Fitting a nanobody to the strands of GldH

The surface this nanobody covered on GldH, a gliding motility-associated lipoprotein from Reichenbachiella, was a stretch of beta strands and their adjoining loops. It offered valine, leucine and isoleucine side chains to pack against, along with polar and charged groups. Every structure and every change in binding described here came from computation, and none was measured.

The target sequence: MKNIVRALIPFVLLTLCTGFRSDDRLKFYWGEREIVYTSGVSLTEINQPNNANKLRFVIREDLIQEIDPQNTQIEIDLVRGRSSVYNYRFSNIQSHTTLKIEKIYSSLRMGDTILIQFKGVEGVLPQIIGIKIKD

The starting nanobody: QVQLVETGGGLVQPGGSLKLSCAASGSISSFNFIGWYRQAPGKQRELVATMLDNGYTKSEDSVKGRFTISRDNAKNTVYLQMNSLKPEDTAVYYCNAIRYGGVDRNYWGQGTQVTVSS

In silico complex, binder last:
């Protein structure tokens, strides 16, 4: 009944320490760099990695059977200021998916956001990953 | 700690309009992502509109041309203008706000019901 301990005062310190754990349902790589995220919606800010014209997604094998490839989509926006300057959509998601993003990669500027949305995977995979470019 | 409270839901006829509000107890200008989601009975929660801190907005395909996300920083409020409402828009609508880099920086409201029925 009195769950003021659930007000999570001790959890503030522990949560900050545990805020770096990655979600193991989906591993996401930009070039050679793993992008660490928490479940659901994740936003991160990084320096542009070298030789990073590919995105790779690795879905845990036991989850791939819960995804209908005909109804799944990855949508990628390169957001600059108030505009999407590039939009790319991919269908038929597999357990190991490599997406070539050469046009996005060659066009990147400081302050851009790569916004990645996973559709048709609600309850199975994270919904949104945002990557803001620092340099 | 930031609290988000949605208001403005209700019963409306097909073709009608509603404007939802999401009032924040803290500054909304500090959030990097603001989104409106909806969950219809028996369905999973889905994103309908997105706003980034740089002013980018996006309405998802199912509502494009009909729903518009906006904000008023002075009032610490985010809006969803919903036009040309259809029965399939019936759902509980939630606002979500996120700051970069934190587990405890992902906030959800408790939702407001929208019912589109004649």
């Amino acid at each position: 009944m009195k769950n003021i301990v659930r007000a999570l005062i001790p959890f503030v310190l522990l949560t900050l320490c545990t805020g770096f754990r990655s979600d193991d349902r989906l591993k996401f790589y930009w070039g050679e760099r793993e992008i660490v995220y928490t479940s659901g919606v994740s936003l991160t800010e990084i320096n542009q990695p070298n030789n990073a014209n590919k995105l790779r997604f690795v879905i845990r094998e036991d989850l791939i059977q819960e995804i209908d490839p005909q109804n799944t989509q990855i949508e990628i926006d390169l957001v600059r200021g108030r505009s999407s300057v590039y939009n790319y959509r991919f269908s038929n998601i597999q357990s190991h998916t490599t997406l070539k993003i050469e046009k996005i990669y060659s066009s990147l500027r400081m302050g851009d956001t790569i916004l990645i949305q996973f559709k048709g995977v609600e309850g199975v995979l994270p919904q949104i990953i945002g990557i803001k470019i620092k340099d | 700690q930031v609290q988000l409270v949605e208001t403005g839901g209700g019963l409306v006829q097909p073709g009608g309009s509603l404007k939802l509000s999401c009032a924040a107890s803290g500054s909304i200008s500090s959030f990097n992502f603001i989104g409106w989601y909806r969950q219809a009975p028996g369905k999973q929660r889905e994103l309908v509109a997105t706003m980034l801190d740089n002013g980018y907005t996006k309405s998802e395909d199912s509502v494009k041309g009909r729903f518009t996300i906006s904000r008023d920083n002075a009032k610490n409020t985010v809006y969803l203008q919903m036009n040309s409402l259809k029965p399939e828009d019936t759902a509980v609508y939630y606002c979500n706000a996120i700051r970069y880099g934190g587990v405890d920086r992902n906030y959800w409201g408790q939702g407001t019901q929208v019912t589109v029925s004649s």

Residues are numbered sequentially along each chain, without an antibody numbering scheme. In the starting model, the binder's CDR2 loop lay around target V79, while binder K58, E60 and D61 formed salt bridges with target E75, D77, K119 and R89. CDR1 and CDR3 met around target L43. Each new design was made from, and compared with, the best so far, called the working design.

With N32Y and Y100N installed, the first design was predicted to be an equivalent binder. In CDR1, the new tyrosine rested on target L43, which the asparagine had only grazed. In CDR3, position 100 gave up its hold on target L43, T44 and K132. Gain and loss may have cancelled, and neither mutation was kept.

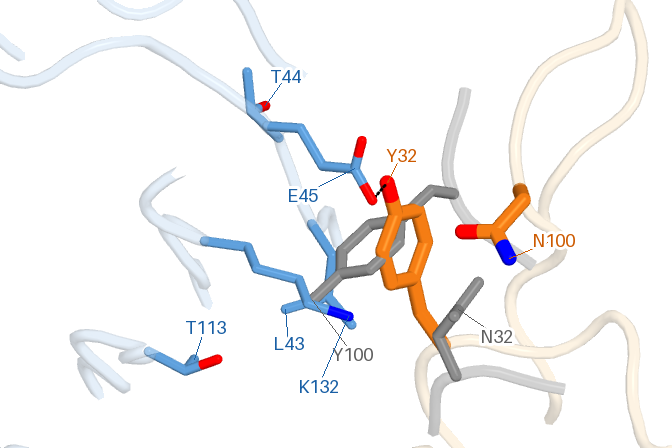
Binder N32Y and Y100N, with old side chains in gray, new ones in orange, and target L43, T44 and K132 among the residues in blue. Throughout, dashed lines are the polar contacts of just the one model drawn; some don't hold up in repeat predictions, and the text doesn't count them.

The Y56E and V103H design's predicted affinity fell sharply. Binder Y56, in CDR2, had spread across target V79, R82, S83, S84 and L115, whereas V103 in CDR3 only brushed target T38. The variant could not be placed reliably. Trading a broad ring for a charge was the likelier cause, though the mutations were not separated.

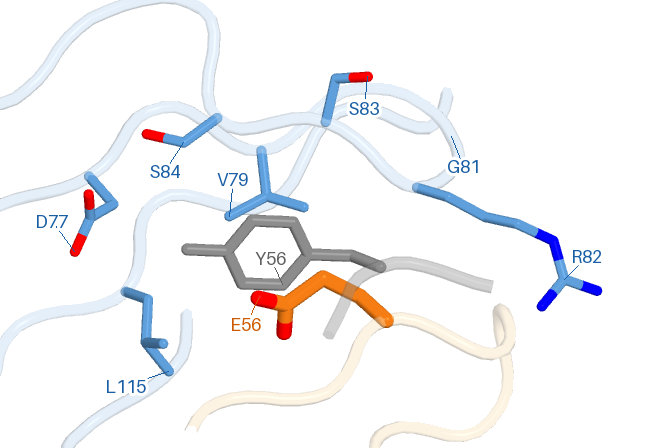
Binder Y56E beside target V79, R82, S83, S84 and L115.

With G55R and Y56L, modelled binding came out far weaker than for the working design, again without a trustworthy pose. Leucine kept binder position 56 hydrophobic but lacked the flat ring. Binder G55 had sat at the edge of target R82, so an arginine there may also have brought charge repulsion.

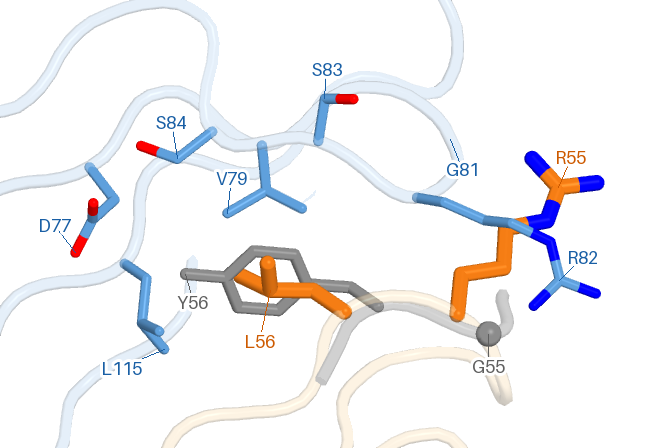
Binder G55R and Y56L near target V79, G81 and R82.

In the L52D and Y56T design, predicted recognition of the target was much poorer. No dependable pose emerged. Both original CDR2 residues had leaned on target V79, with binder L52 also reaching target T113, and two short polar replacements probably covered that patch badly. The starting sequence remained the working design.

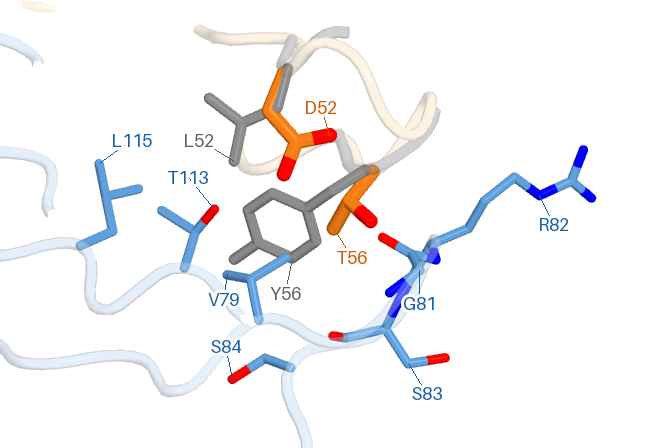
Binder L52D and Y56T, laid onto the earlier design's pose, with target V79, T113 and L115.

For F33L and D104E, the prediction was no real difference. Binder F33 in CDR1 had pressed against target L43 and I128, and the smaller leucine only skimmed them, though binder N32 settled onto L43, perhaps compensating. Neither acid at CDR3 position 104 held a steady contact. The pair was dropped.

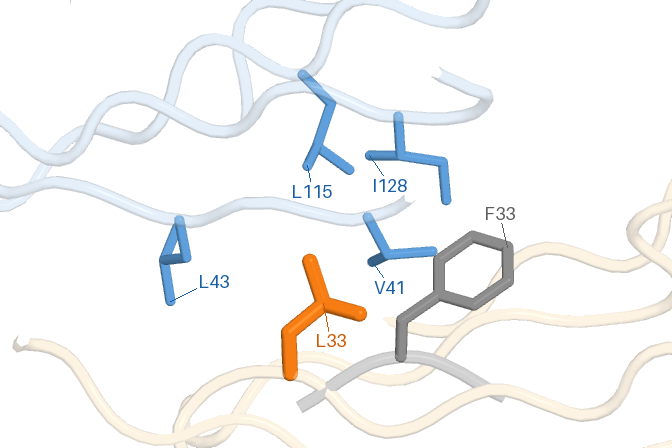
Binder F33L among target V41, L43, L115 and I128.

With N54T and D104E, the nanobody was predicted to be a superior binder. Threonine in CDR2 preserved the asparagine's hydrogen bond to the backbone of target G81. This time the longer acid at 104 hydrogen-bonded to target T38 and S42. The binder's framework L47 also met target I128, while its Y100 left target T44. Since D104E had brought no evident gain alongside F33L, the credit stayed with the pair. This became the working design.

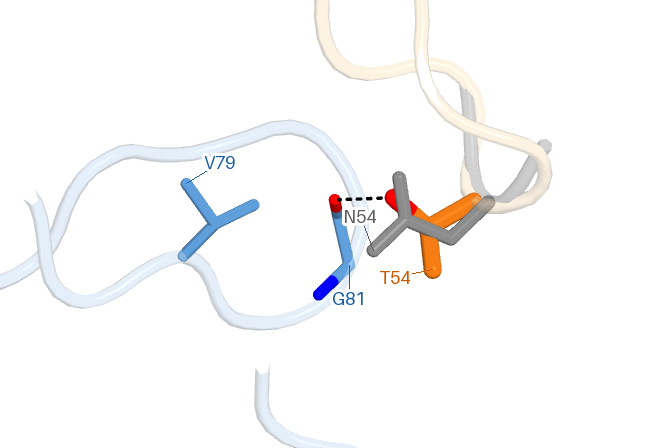
Binder N54T next to target V79 and G81.

The Y56I and N106L design's computed affinity dropped steeply. Isoleucine still reached target V79, R82 and S83 but missed S84, and CDR3 position 106 made only glancing contact before and after. The binder shifted, gaining some contacts but losing the hydrogen bond from its K58 to target Q117. A branched side chain at 56 may have seated CDR2 differently.

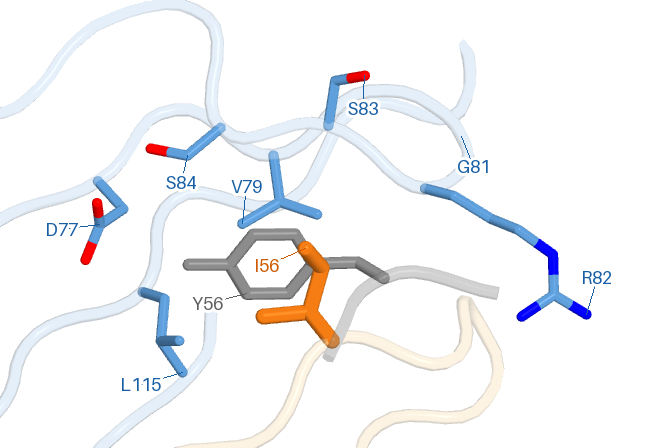
Binder Y56I against target V79, R82, S83 and S84.

With Y100L and E104Y, predicted binding came out about level with the working design. Binder Y100 had by now come to rest on target E45, and leucine moved the contact back to target L43 and T44. Tyrosine at 104, however, forfeited the hydrogen bonds to target T38 and S42. This apparent trade was not carried forward.

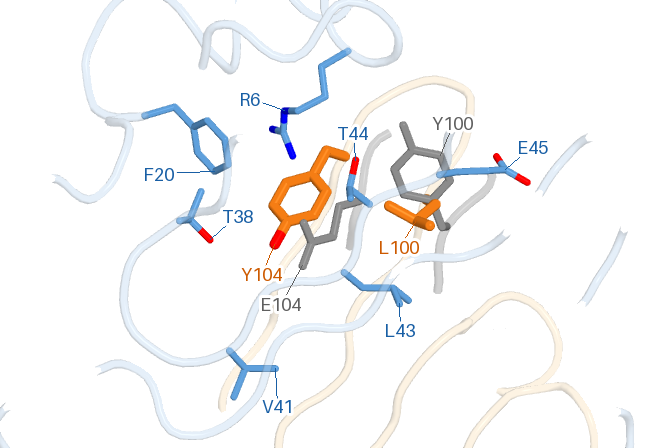
Binder Y100L and E104Y with target T38, V41, L43, T44 and E45.

In the F33Y and Y100L design, modelled recognition improved. Binder Y33 kept the phenylalanine's contacts with target V41 and I128, while L100 extended from target E45 to L43, T44 and K132. Binder I98 gained target S42 and L43, and framework Y37 gained target Q127. Leucine may have paid off because binder E104 was retained, but F33Y could also have contributed. Both joined the working design.

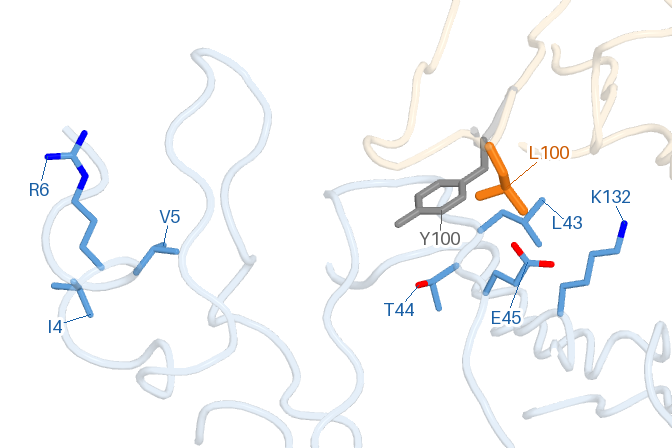
Binder Y100L beside target L43, T44, E45 and K132.

S30E and N32E, both in CDR1, made no appreciable difference to the prediction. Position 30 found no lasting partner either way. Binder E32 loosened the asparagine's contact with target L43 and came near target K132 without forming a salt bridge. Neither was kept.

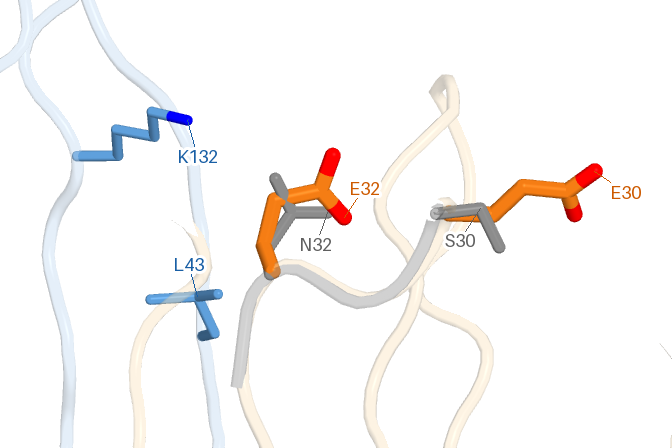
Binder S30E and N32E with target L43 and K132.

With D53Y and I98T installed, the design was expected to be an inferior binder. In CDR2, D53 had formed a salt bridge with target K132, which tyrosine exchanged for packing and a hydrogen bond to the backbone of target G111. In CDR3, threonine kept target V41 but let go of S42 and L43. Losing either the charge pair or the hydrophobic cover could explain the decline.

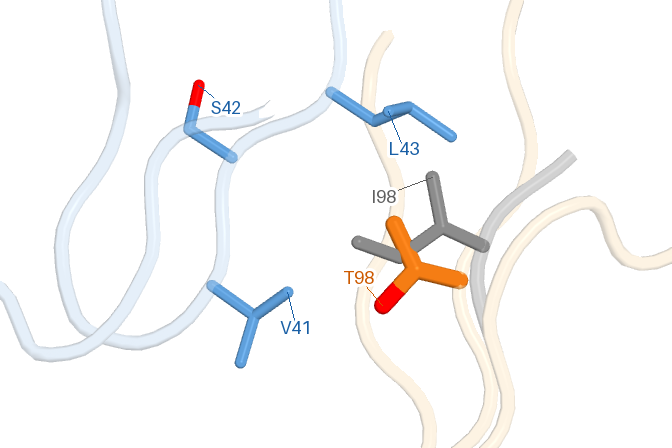
Binder I98T over target V41, S42 and L43.

The T50W and E104I design's predicted affinity decreased. Tryptophan in CDR2 made fuller contact with target L115 and I128, but isoleucine could not keep the glutamate's hydrogen bond to target S42. Binder Y33 and Y37 lost packing too, suggesting that the added bulk came at its neighbours' expense.

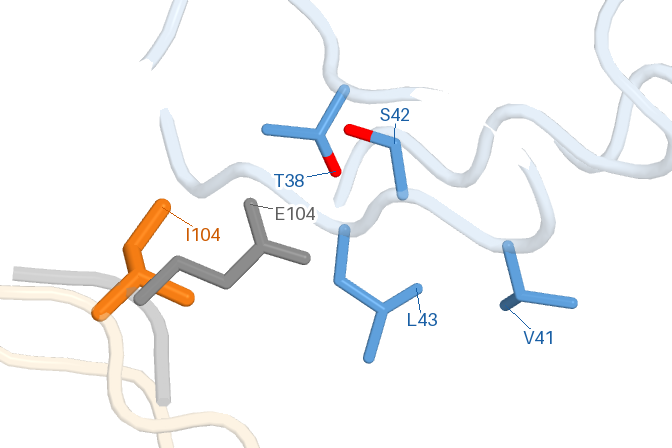
Binder E104I near target T38, V41, S42 and L43.

With Y56M and L100F, computed binding came out about equal to that of the working design. Methionine held target V79, R82 and S83 but not S84, and phenylalanine retained only target L43. The binder shifted, losing some packing on target V41 while gaining polar links, including a salt bridge from its R45 to target E122. Flexible methionine may have adapted where earlier replacements could not. The working design stayed unchanged.

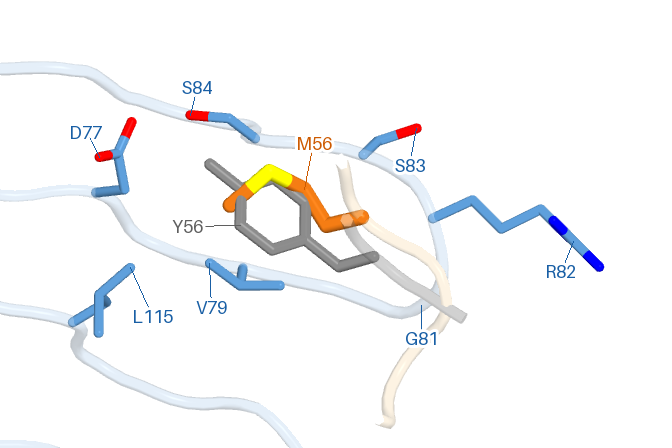
Binder Y56M beside target V79, R82, S83 and S84.

In the Y33W and I98L design, predicted recognition was poorer. Tryptophan touched the same target residues as tyrosine, V41 and I128, but leucine at 98 lost target V41 and L43, keeping just S42. Framework packing on target Q127 and I128 also went. Leucine and isoleucine are the same size, so shape may have mattered at 98, although the larger ring at 33 could share the blame.

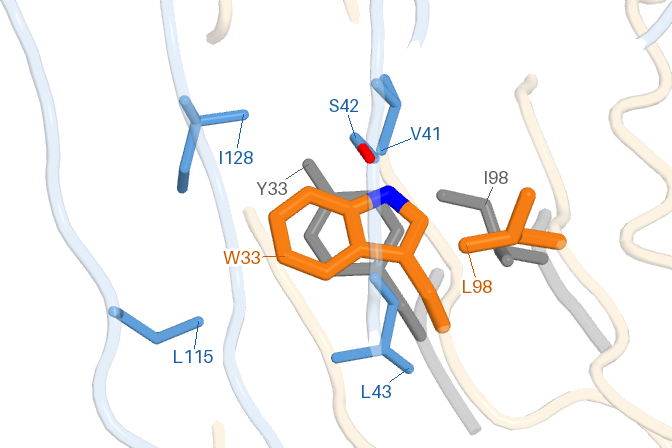
Binder Y33W and I98L among target V41, S42, L43 and I128.

For Y56W and L100F, the prediction was worse binding. Tryptophan added contacts with target D77 and L115 and a hydrogen bond to target S84, while phenylalanine lost target E45 and K132. The binder's Y37 and L47 both came away from target Q127. Because L100F had also accompanied Y56M, tryptophan looked the poorer choice at 56 in that setting, perhaps because its bulk disturbed the fit elsewhere.

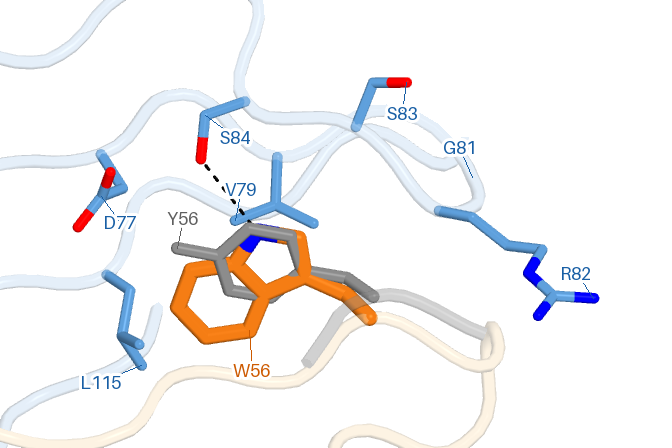
Binder Y56W with target D77, V79, R82, S84 and L115.

With F31L and G101K installed, the nanobody was predicted to bind better. Neither position, in CDR1 and CDR3 respectively, touched the target consistently before or after, and binder Y33 lost its contact with target I128. The contacts did not explain the gain. Both mutations entered the working design.

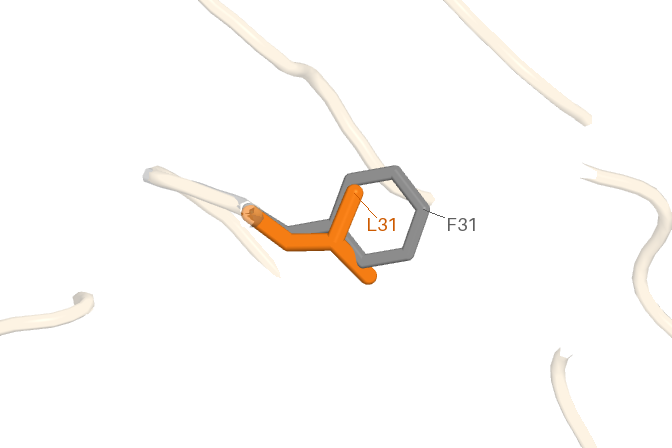
Binder F31L, with no target residue close enough to be drawn.

The T54I and L100Y design's modelled affinity decreased. Isoleucine stayed against target G81 but, lacking a hydroxyl, lost the hydrogen bond to its backbone. Tyrosine kept the leucine's contacts with target L43 and T44 and added E45. The missing hydrogen bond was the simplest explanation, though the return to tyrosine may also have cost something.

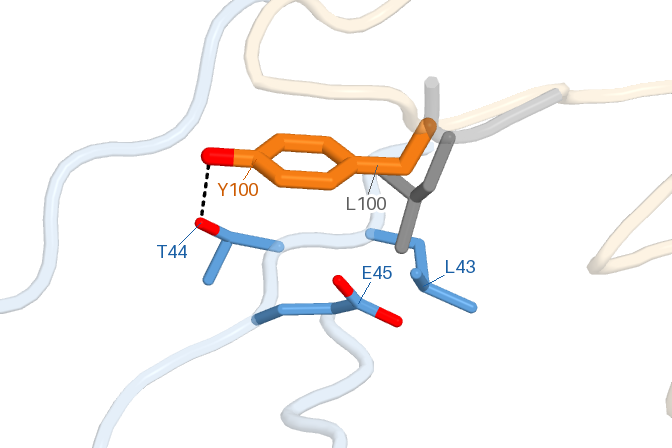
Binder L100Y beside target L43, T44 and E45.

The best design overall therefore carried F31L, F33Y, N54T, Y100L, G101K and D104E. It was predicted to bind far better than the start, with a confidently modelled interface.

Its sequence: QVQLVETGGGLVQPGGSLKLSCAASGSISSLNYIGWYRQAPGKQRELVATMLDTGYTKSEDSVKGRFTISRDNAKNTVYLQMNSLKPEDTAVYYCNAIRLKGVERNYWGQGTQVTVSS

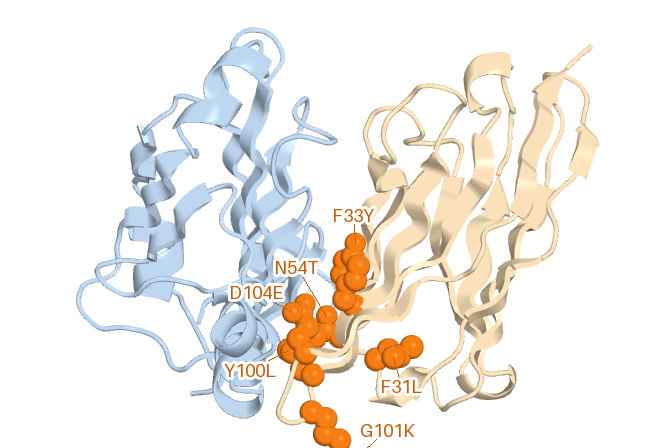
The whole final complex, with the target in pale blue, the binder in pale orange and the side chains that differ from the start as orange spheres.

On this target, the predictions favored a CDR2 that covered target V79 and the neighbouring loop, using leucine at binder position 52, a small hydrogen-bonding side chain at 54 and tyrosine at 56. Methionine was the only replacement at 56 found in a design that held level. The best design also kept its charge pairs: binder D53 with target K132, binder K58 with target E75 and D77, binder E60 with target K119, and binder D61 with target R89.

Along target V41 to T44, the predictions favored a binder with tyrosine at 33, isoleucine at 98, leucine at 100 and a glutamate at 104 to supply hydrogen bonds, with the framework seated against target Q127 and I128. Since mutations came in pairs, these preferences remained inferences. The changes to avoid appeared to be acidic or branched residues at binder position 56, tryptophan at 33, 50 or 56, and isoleucine in place of the hydrogen-bonding side chains at 54 and 104.